Substitutions in a nanobody designed against Arabidopsis CPL3

The target is RNA polymerase II C-terminal domain phosphatase-like 3 (CPL3) of Arabidopsis thaliana, represented by this sequence: FASQKLSLVLDIDHTLLNSAKFNEVESRHEEILRKKEEQDREKPYRHLFRFLHMGMWTKLRPGIWNFLEKASKLYELHLYTMGNKLYATEMAKLLDPKGVLFNGRVISKGDDGDPLDGDERVPKSKDLEGVMGMESSVVIIDDSVRVWPQHKMNLIAVERYLYFPCSRRQFGLLGPSLLEL

The starting binder is a 120-residue nanobody: EVQLVESGGGLVQPGGSLTLSCAASGFTFSDYWLAWYRQAPGKKRELVAGIYSGGSTVYMDSVKGRFTISRDNAKNSVYLQMNSLRAEDTAVYYCARIESSYGESFTDYWGQGTLVTVSS

Modelled complex:
């Protein structure tokens, strides 16, 4: 019993990282990103990735590698995203290249929409149904309170991580993105 | 306006082969990820195979080596070649579009499905 860990459920987008499609990035910003990615590639722990096969840029939140290392010693880690399984699988590989953090504990809701209902085409909320263990022993870290209608006492809401200008526009925010600073 | 129309389903014997096709319209096909899902009666819908906009593919473990997803951007079509079919492959197969804008990727449009029955 003494070796049992609490469960830590981690959202992906805007919590651990921020992604943008190639066609969502302006030419002037794409030039900056390519230079930053070249410099970042030479570091032992990368934070900026250009994924040609997915057609997107992904920027990891600062401190993520140290966070995941320390959190894995205290918690049984789960990834839980409103994204679909294809995206979730790629982001899990990115965050866990050795396959030792999540061990298949990756939940994706983006495949669960109703094919016949336009308003319910994509899922709108998360719950702990797919997370093993007692709900009282689960901690959730997510940038969005709205997607957790039932488990707010378990939720630690974090500031949304918005690196790309398109992500700031998605949330109606003015001023420069982190990329532009 | 977005339409995904599956075809090629039918009855096939175990060990047989079948090719599913999906014709897409109403969007810029080459910009999107496509996928095949399946749903057996009383079961949850599951991802079978996916293909990214860049052409790379992903498969569920139980179909690796037996199924091949491909896309033809000139014809706005995605295909699923199914070989060495088994009884557990019996399901309605759905073609689906995956939206990857705005930092998350989710499946937002589905076809009506095509039935595949594997039975002796």
């Amino acid at each position: 019993f003494a070796s049992q860990k609490l469960s830590l459920v981690l959202d992906i987008d805007h919590t651990l990282l921020n992604s943008a499609k190639f066609n969502e990035v302006e030419s002037r910003h794409e030039e900056i990103l390519r230079k930053k990615e070249e410099q970042d590639r030479e570091k032992p722990y990368r934070h900026l990735f250009r994924f040609l096969h997915m057609g997107m840029w992904t920027k990891l939140r600062p401190g993520i590698w140290n966070f995941l290392e320390k959190a894995s010693k205290l918690y049984e880690l789960h990834l839980y995203t409103m994204g679909n399984k294809l995206y979730a699988t790629e982001m899990a590989k990115l965050l866990d290249p050795k396959g030792v953090l999540f061990n298949g504990r990756v939940i994706s809701k983006g495949d669960d929409g109703d094919p016949l209902d336009g308003d319910e085409r994509v899922p709108k909320s998360k719950d702990l149904e797919g997370v093993m263990g007692m709900e009282s022993s689960v901690v959730i870290i997510d940038d969005s309170v709205r997607v957790w209608p039932q488990h707010k006492m378990n939720l630690i809401a974090v500031e949304r991580y918005l690196y790309f200008p398109c992500s700031r526009r998605q949330f109606g925010l003015l001023g420069p993105s982190l990329l532009e600073l | 306006e977005v339409q995904l129309v599956e075809s090629g389903g039918g009855l096939v014997q175990p060990g047989g082969s079948l090719t599913l096709s999906c014709a897409a319209s109403g969007f810029t096909f080459s910009d999107y990820w496509l996928a095949w899902y399946r749903q057996a009666p009383g079961k949850k819908r599951e991802l079978v195979a996916g293909i990214y906009s860049g052409g790379s593919t992903v498969y569920m473990d139980s179909v690796k080596g037996r199924f091949t997803i491909s896309r033809d951007n000139a014809k706005n079509s995605v295909y699923l070649q199914m070989n060495s079919l088994r009884a557990e492959d019996t399901a309605v197969y759905y073609c689906a579009r995956i939206e990857s804008s705005y930092g998350e990727s989710f499946t937002d449009y589905w076809g009506q499905g095509t039935l595949v029955t594997v039975s002796s």

The site includes a target loop at H53 and M54, the neighbouring N84 to E90 segment, K21 and E24, and a loop from G110 to V122. The binder's CDR1 and CDR2 cover the region around target M54 and L86, its CDR3 runs from target K21 past N84 to R121, and its framework meets target D111 and P115. Numbering is sequential along each chain and follows no antibody scheme. All structures and outcomes here are computed predictions, not laboratory measurements. Each design is made from, and compared with, the best so far, called the working design.

Design 1. The binder receives G to F at position 50 and Y to I at position 52, and the predicted outcome is a large decline in binding. Binder G50 lies just within reach of target L86, while Y52 rests against target H53, M54 and L86 and hydrogen bonds to E90. The variant cannot be placed reliably, so its contacts are unknown. Crowding at position 50 and loss of the tyrosine's ring and hydroxyl are both plausible causes.

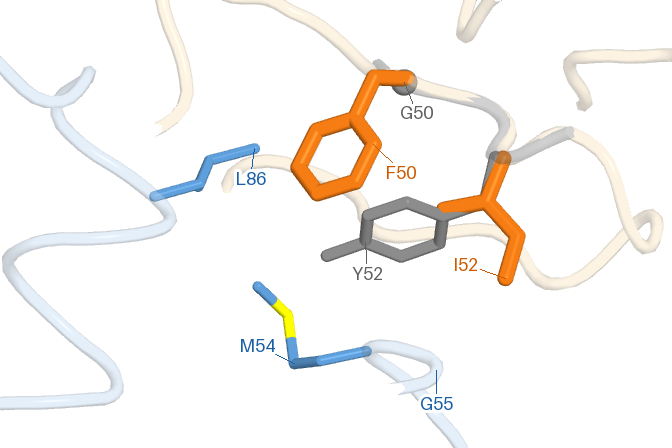
Y to I at position 52 and G to F at position 50 near target M54, G55 and L86, with the old binder laid onto the new pose, old side chains gray, new ones orange and target residues blue. Throughout, dashed lines are the polar contacts of just the one model drawn; the text goes by what most predictions agree on, which may be fewer bonds.

Design 2. With I to V at position 98, S to Y at position 100 and S to G at position 105, the binder is predicted to underperform the working design. Binder Y100 spreads over target S19, K21, M56 and Y87. However, V98 no longer packs against target L86, and G105 keeps its backbone hydrogen bond to target N84 but loses Y87. The tyrosine's added contacts do not make the set favorable.

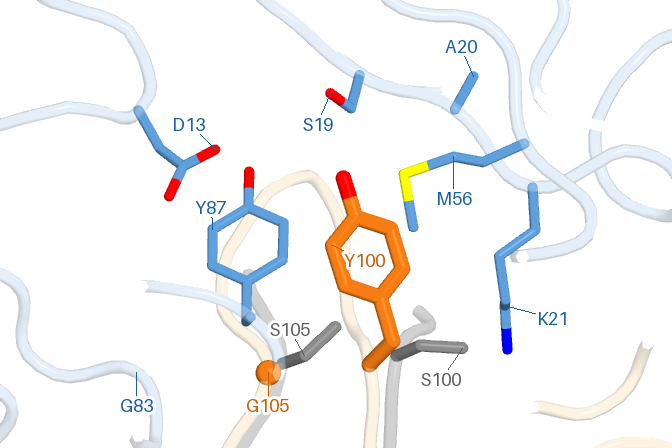
S to Y at position 100 and S to G at position 105, with target S19, K21, M56 and Y87.

Design 3. Substituting S to T at position 53, S to E at position 101 and E to H at position 104 leaves a weaker predicted binder. Binder T53 gains hydrogen bonds to the backbone of target H53 and M54, and E101 only grazes target E24. H104 removes a like-charge pairing with target D13 and lies against H14. These changes look harmless or helpful, and although binder G103 loses its backbone bond to target S19, the contacts do not clearly explain the decline.

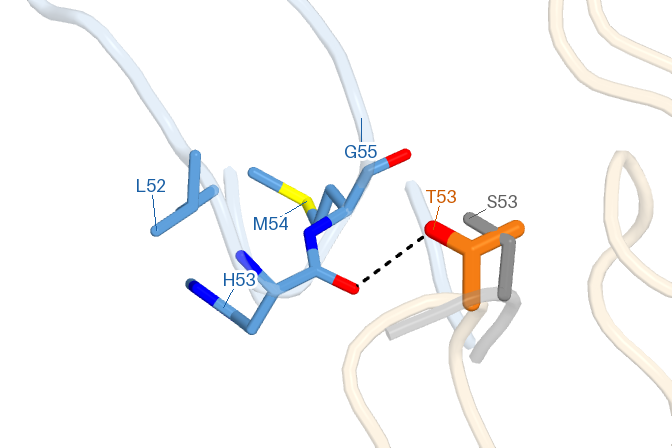
S to T at position 53, beside target L52 to G55.

Design 4. On changing S to T at position 53, V to Y at position 58, I to V at position 98, S to G at position 105 and F to Y at position 106, predicted binding improves greatly. Binder Y58 keeps target L86 and extends to T89, plausibly covering more of that helix with its ring. T53 bonds to the backbone of target M54, V98 loosens against target N84 and L86, G105 retains the bond to target N84, and Y106 keeps target V122 but leaves G110. Only the tyrosines are absent from designs 2 and 3, which makes them candidates for the gain, though neither is tested alone. All five substitutions are carried forward.

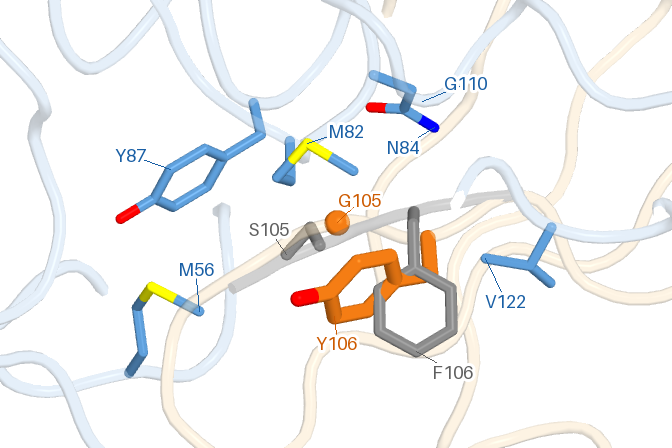
F to Y at position 106 and S to G at position 105, with target N84, Y87, G110 and V122.

Design 5. The substitutions are Y to W at position 52, V to Q at position 98, E to W at position 99 and G to T at position 103, and the result is a steep fall in predicted binding. Binder W52 preserves the packing but loses hydrogen bonds to target E90 and the L86 backbone. W99 cannot form the salt bridge to target K21, and T103 loses the backbone bond to target Y87. These polar losses may outweigh the new bond from binder Q98 to target N84.

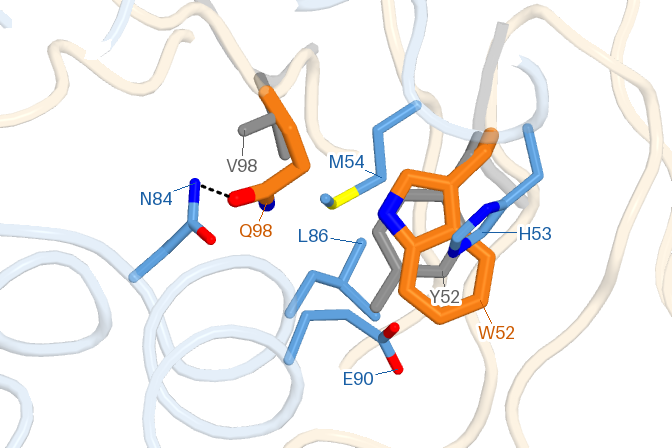
Y to W at position 52 and V to Q at position 98, with target H53, N84, L86 and E90.

Design 6. The set T to S at position 53, G to E at position 54, S to D at position 56 and M to D at position 60 slightly outperforms the working design in the prediction. Binder D60 forms a salt bridge with target K85, where methionine has no lasting contact, and E54 and D56 lie against target H53. Hydrogen bonds to the target H53 and M54 backbone are lost, as is the bridge from binder E99 to target K21, which may explain the small margin. This becomes the working design.

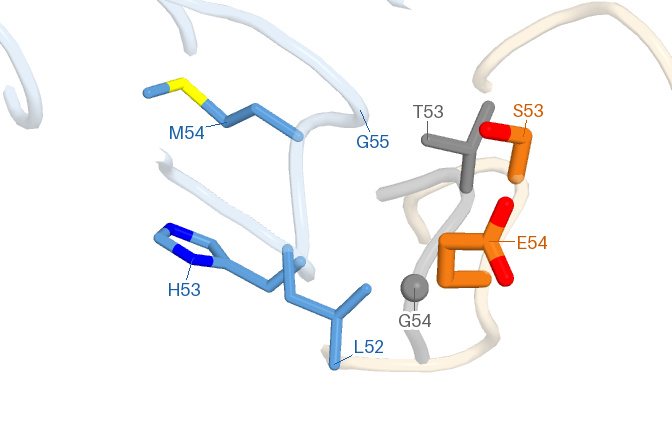
G to E at position 54 and T to S at position 53, beside target L52 to G55.

Design 7. Changing E to M at position 54, D to G at position 56, Y to K at position 102 and T to W at position 107 leaves a much weaker predicted binder. Binder M54 reaches target L52, G56 leaves target H53, and K102 pairs with target E24 but gives up Q170. W107 lies on target R121 and V122 in place of threonine's hydrogen bond to N84. The binder shifts and its D60 parts from target K85, possibly because the bulky tryptophan does not fit the original arrangement.

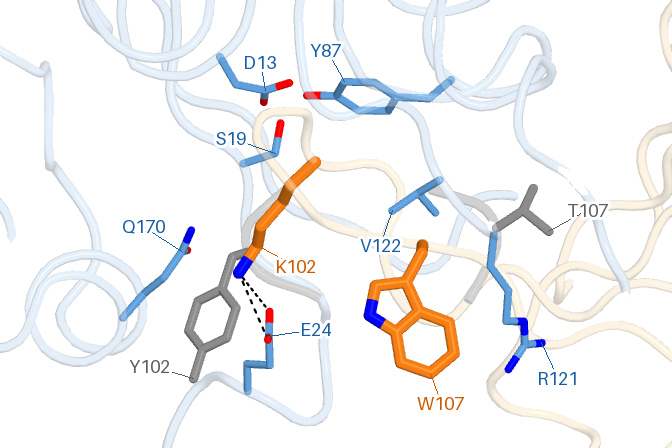
Y to K at position 102 and T to W at position 107, with target E24, R121, V122 and Q170 and the old binder laid onto the new pose.

Design 8. With V to H at position 98, G to Y at position 105, T to D at position 107 and Y to S at position 109, predicted binding deteriorates sharply. In the working design, binder G105 and T107 hydrogen bond to target N84, V98 sits nearby, and Y109 engages target R121. No dependable bound structure emerges for the variant, so disruption of CDR3 around target N84 is only an inference.

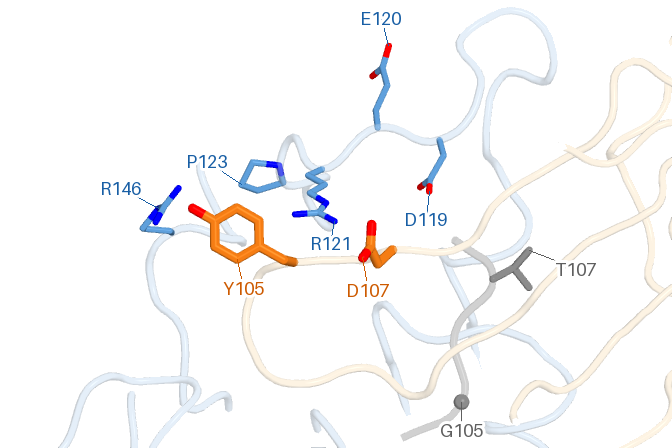
T to D at position 107 and G to Y at position 105, with target D119, E120, R121 and R146 and the old binder laid onto the new pose.

Design 9. The binder receives S to Y at position 53, E to S at position 54, D to S at position 56 and S to T at position 100, and the predicted outcome is a slight improvement. Unlike the serine it replaces, binder Y53 lies over target M54 and G55 and makes a backbone bond to H53. Both new serines still touch target H53, and T100 trades a hydrogen bond to target K21 for packing on M56. Binder W33 regains its bond to target M54, while D60 loses its salt bridge. Better coverage of the target loop may tip the balance, and the set is carried forward.

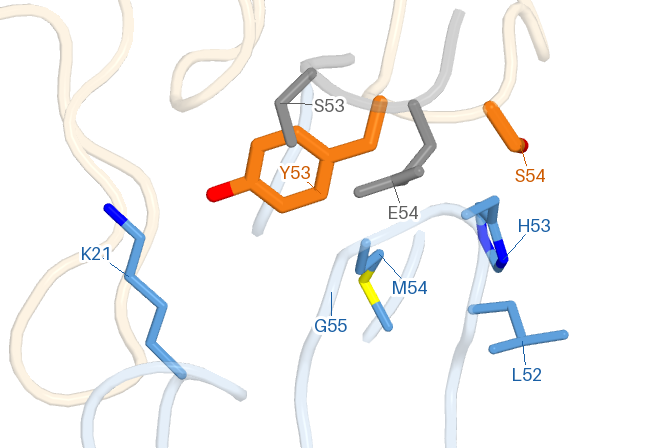
S to Y at position 53 and E to S at position 54, with target K21 and L52 to G55.

Design 10. The pair Y to A at position 102 and G to R at position 103 is predicted to underperform the working design. Binder R103 adds hydrogen bonds to target H14 and Q170, but A102 loses the backbone bond to target E24 and most of its contact with Q170. Binder W33 and T100 also leave target M56, suggesting that the altered loop disturbs neighbouring packing.

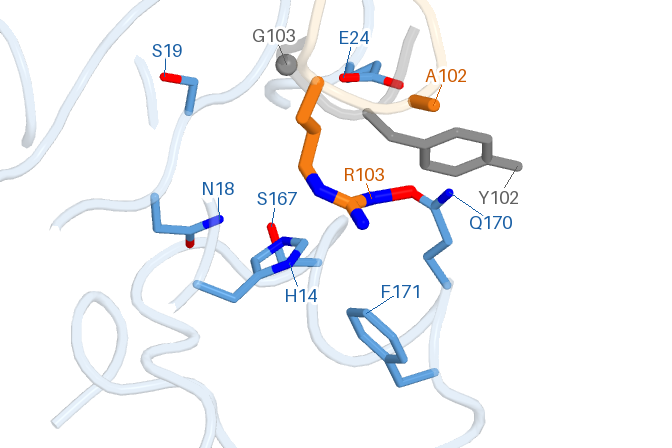
G to R at position 103 and Y to A at position 102, with target H14, S19, E24 and Q170.

Design 11. Substituting Y to S at position 53, S to G at position 54 and S to N at position 56 leaves a roughly equal predicted binder, and the working design stays. The ring's packing disappears, but binder S53 and G54 bond to the backbone of target M54 and H53, respectively, and N56 still touches target H53. Hydrogen bonds from small residues apparently serve about as well.

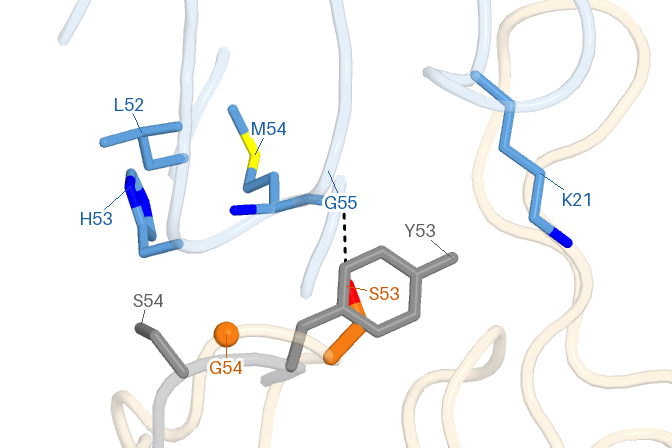
Y to S at position 53 and S to G at position 54, with target H53, M54 and G55.

Design 12. After S to G at position 54 and Y to F at position 102, predicted binding holds about steady, and neither is retained. Binder G54 replaces packing on target H53 with a backbone bond. F102 preserves the contacts with target E24 and Q170, so the hydroxyl seems dispensable. Binder Y52 loses its bond to target E90 without an evident net cost.

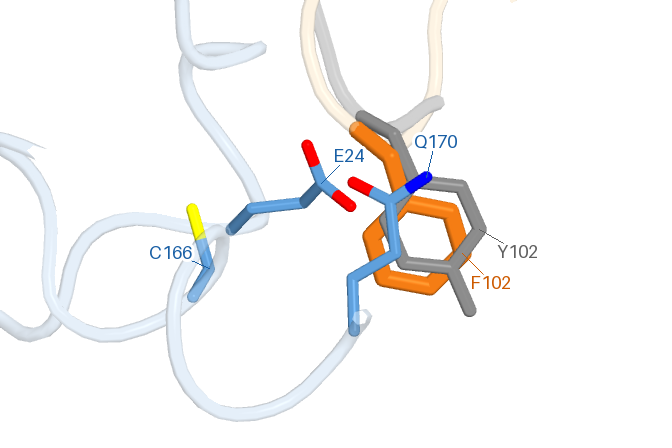
Y to F at position 102, with target E24, C166 and Q170.

Design 13. The substitutions are Y to S at position 53, S to G at position 54 and Y to V at position 109, and the predicted outcome is essentially no change. Binder S53 and G54 behave as in design 11, while V109 loses the tyrosine's packing on target R121, which therefore appears nonessential. The working design is kept.

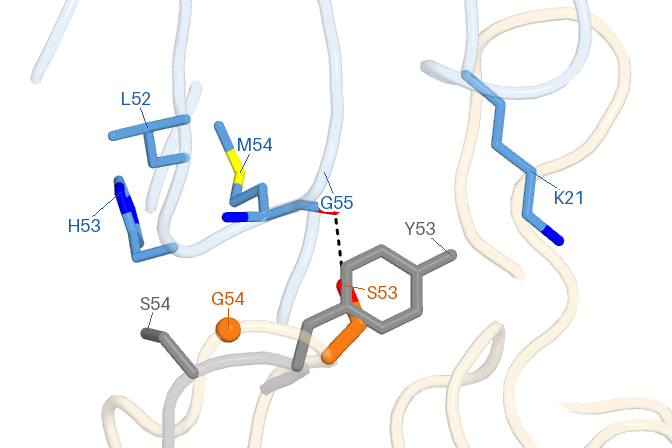
Y to S at position 53 and S to G at position 54, with target K21 and L52 to G55.

Design 14. With V to T at position 98, the binder approximately matches the working design in predicted binding. Valine only brushes target N84 and L86, whereas the similarly sized threonine hydrogen bonds to N84. The bond may merely repay the cost of removing the hydroxyl from water, and the substitution is not retained.

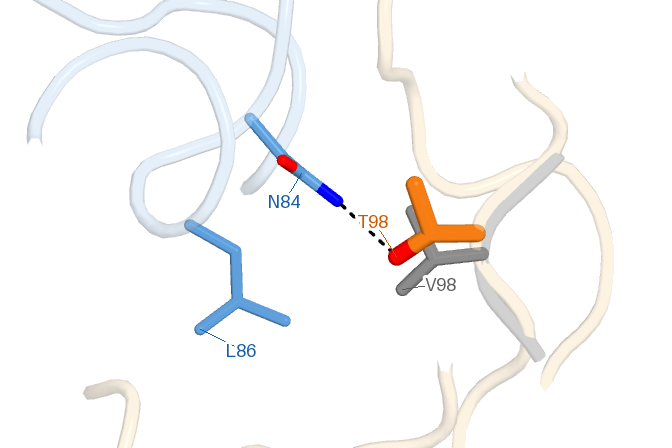
V to T at position 98, with target N84 and L86.

The best overall is design 9, which builds on designs 4 and 6, has a confidently modelled interface and is predicted to bind far better than the start: EVQLVESGGGLVQPGGSLTLSCAASGFTFSDYWLAWYRQAPGKKRELVAGIYYSGSTYYDDSVKGRFTISRDNAKNSVYLQMNSLRAEDTAVYYCARVETSYGEGYTDYWGQGTLVTVSS

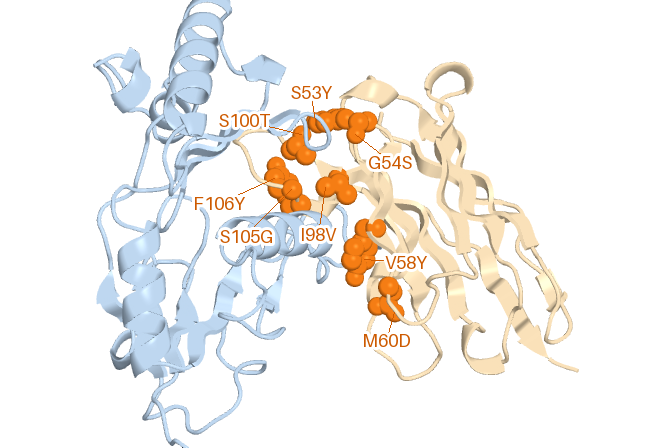
The final complex, with the target pale blue, the binder pale orange and side chains that differ from the start as orange spheres.

The predictions favor aromatic coverage around target M54 and L86, supplied by binder W33, Y52 and Y58. In the binder's CDR3 they favor an aromatic ring at 102 against target Q170, glycine at 103, and compact residues at 98, 105 and 107 around target N84, with T107 providing a side-chain hydrogen bond. Acidic binder E99 suits target K21. Framework Y37, R45 and W110 hold the target D111 to P115 loop, although they, like W33, are never varied. Binder positions 53, 54, 56 and 109 are more permissive. The predictions disfavor sets that replace binder Y52, remove the ring at 102, or add bulk at 50, 103, 105 or 107, with the caveat that each of these is seen only alongside other substitutions.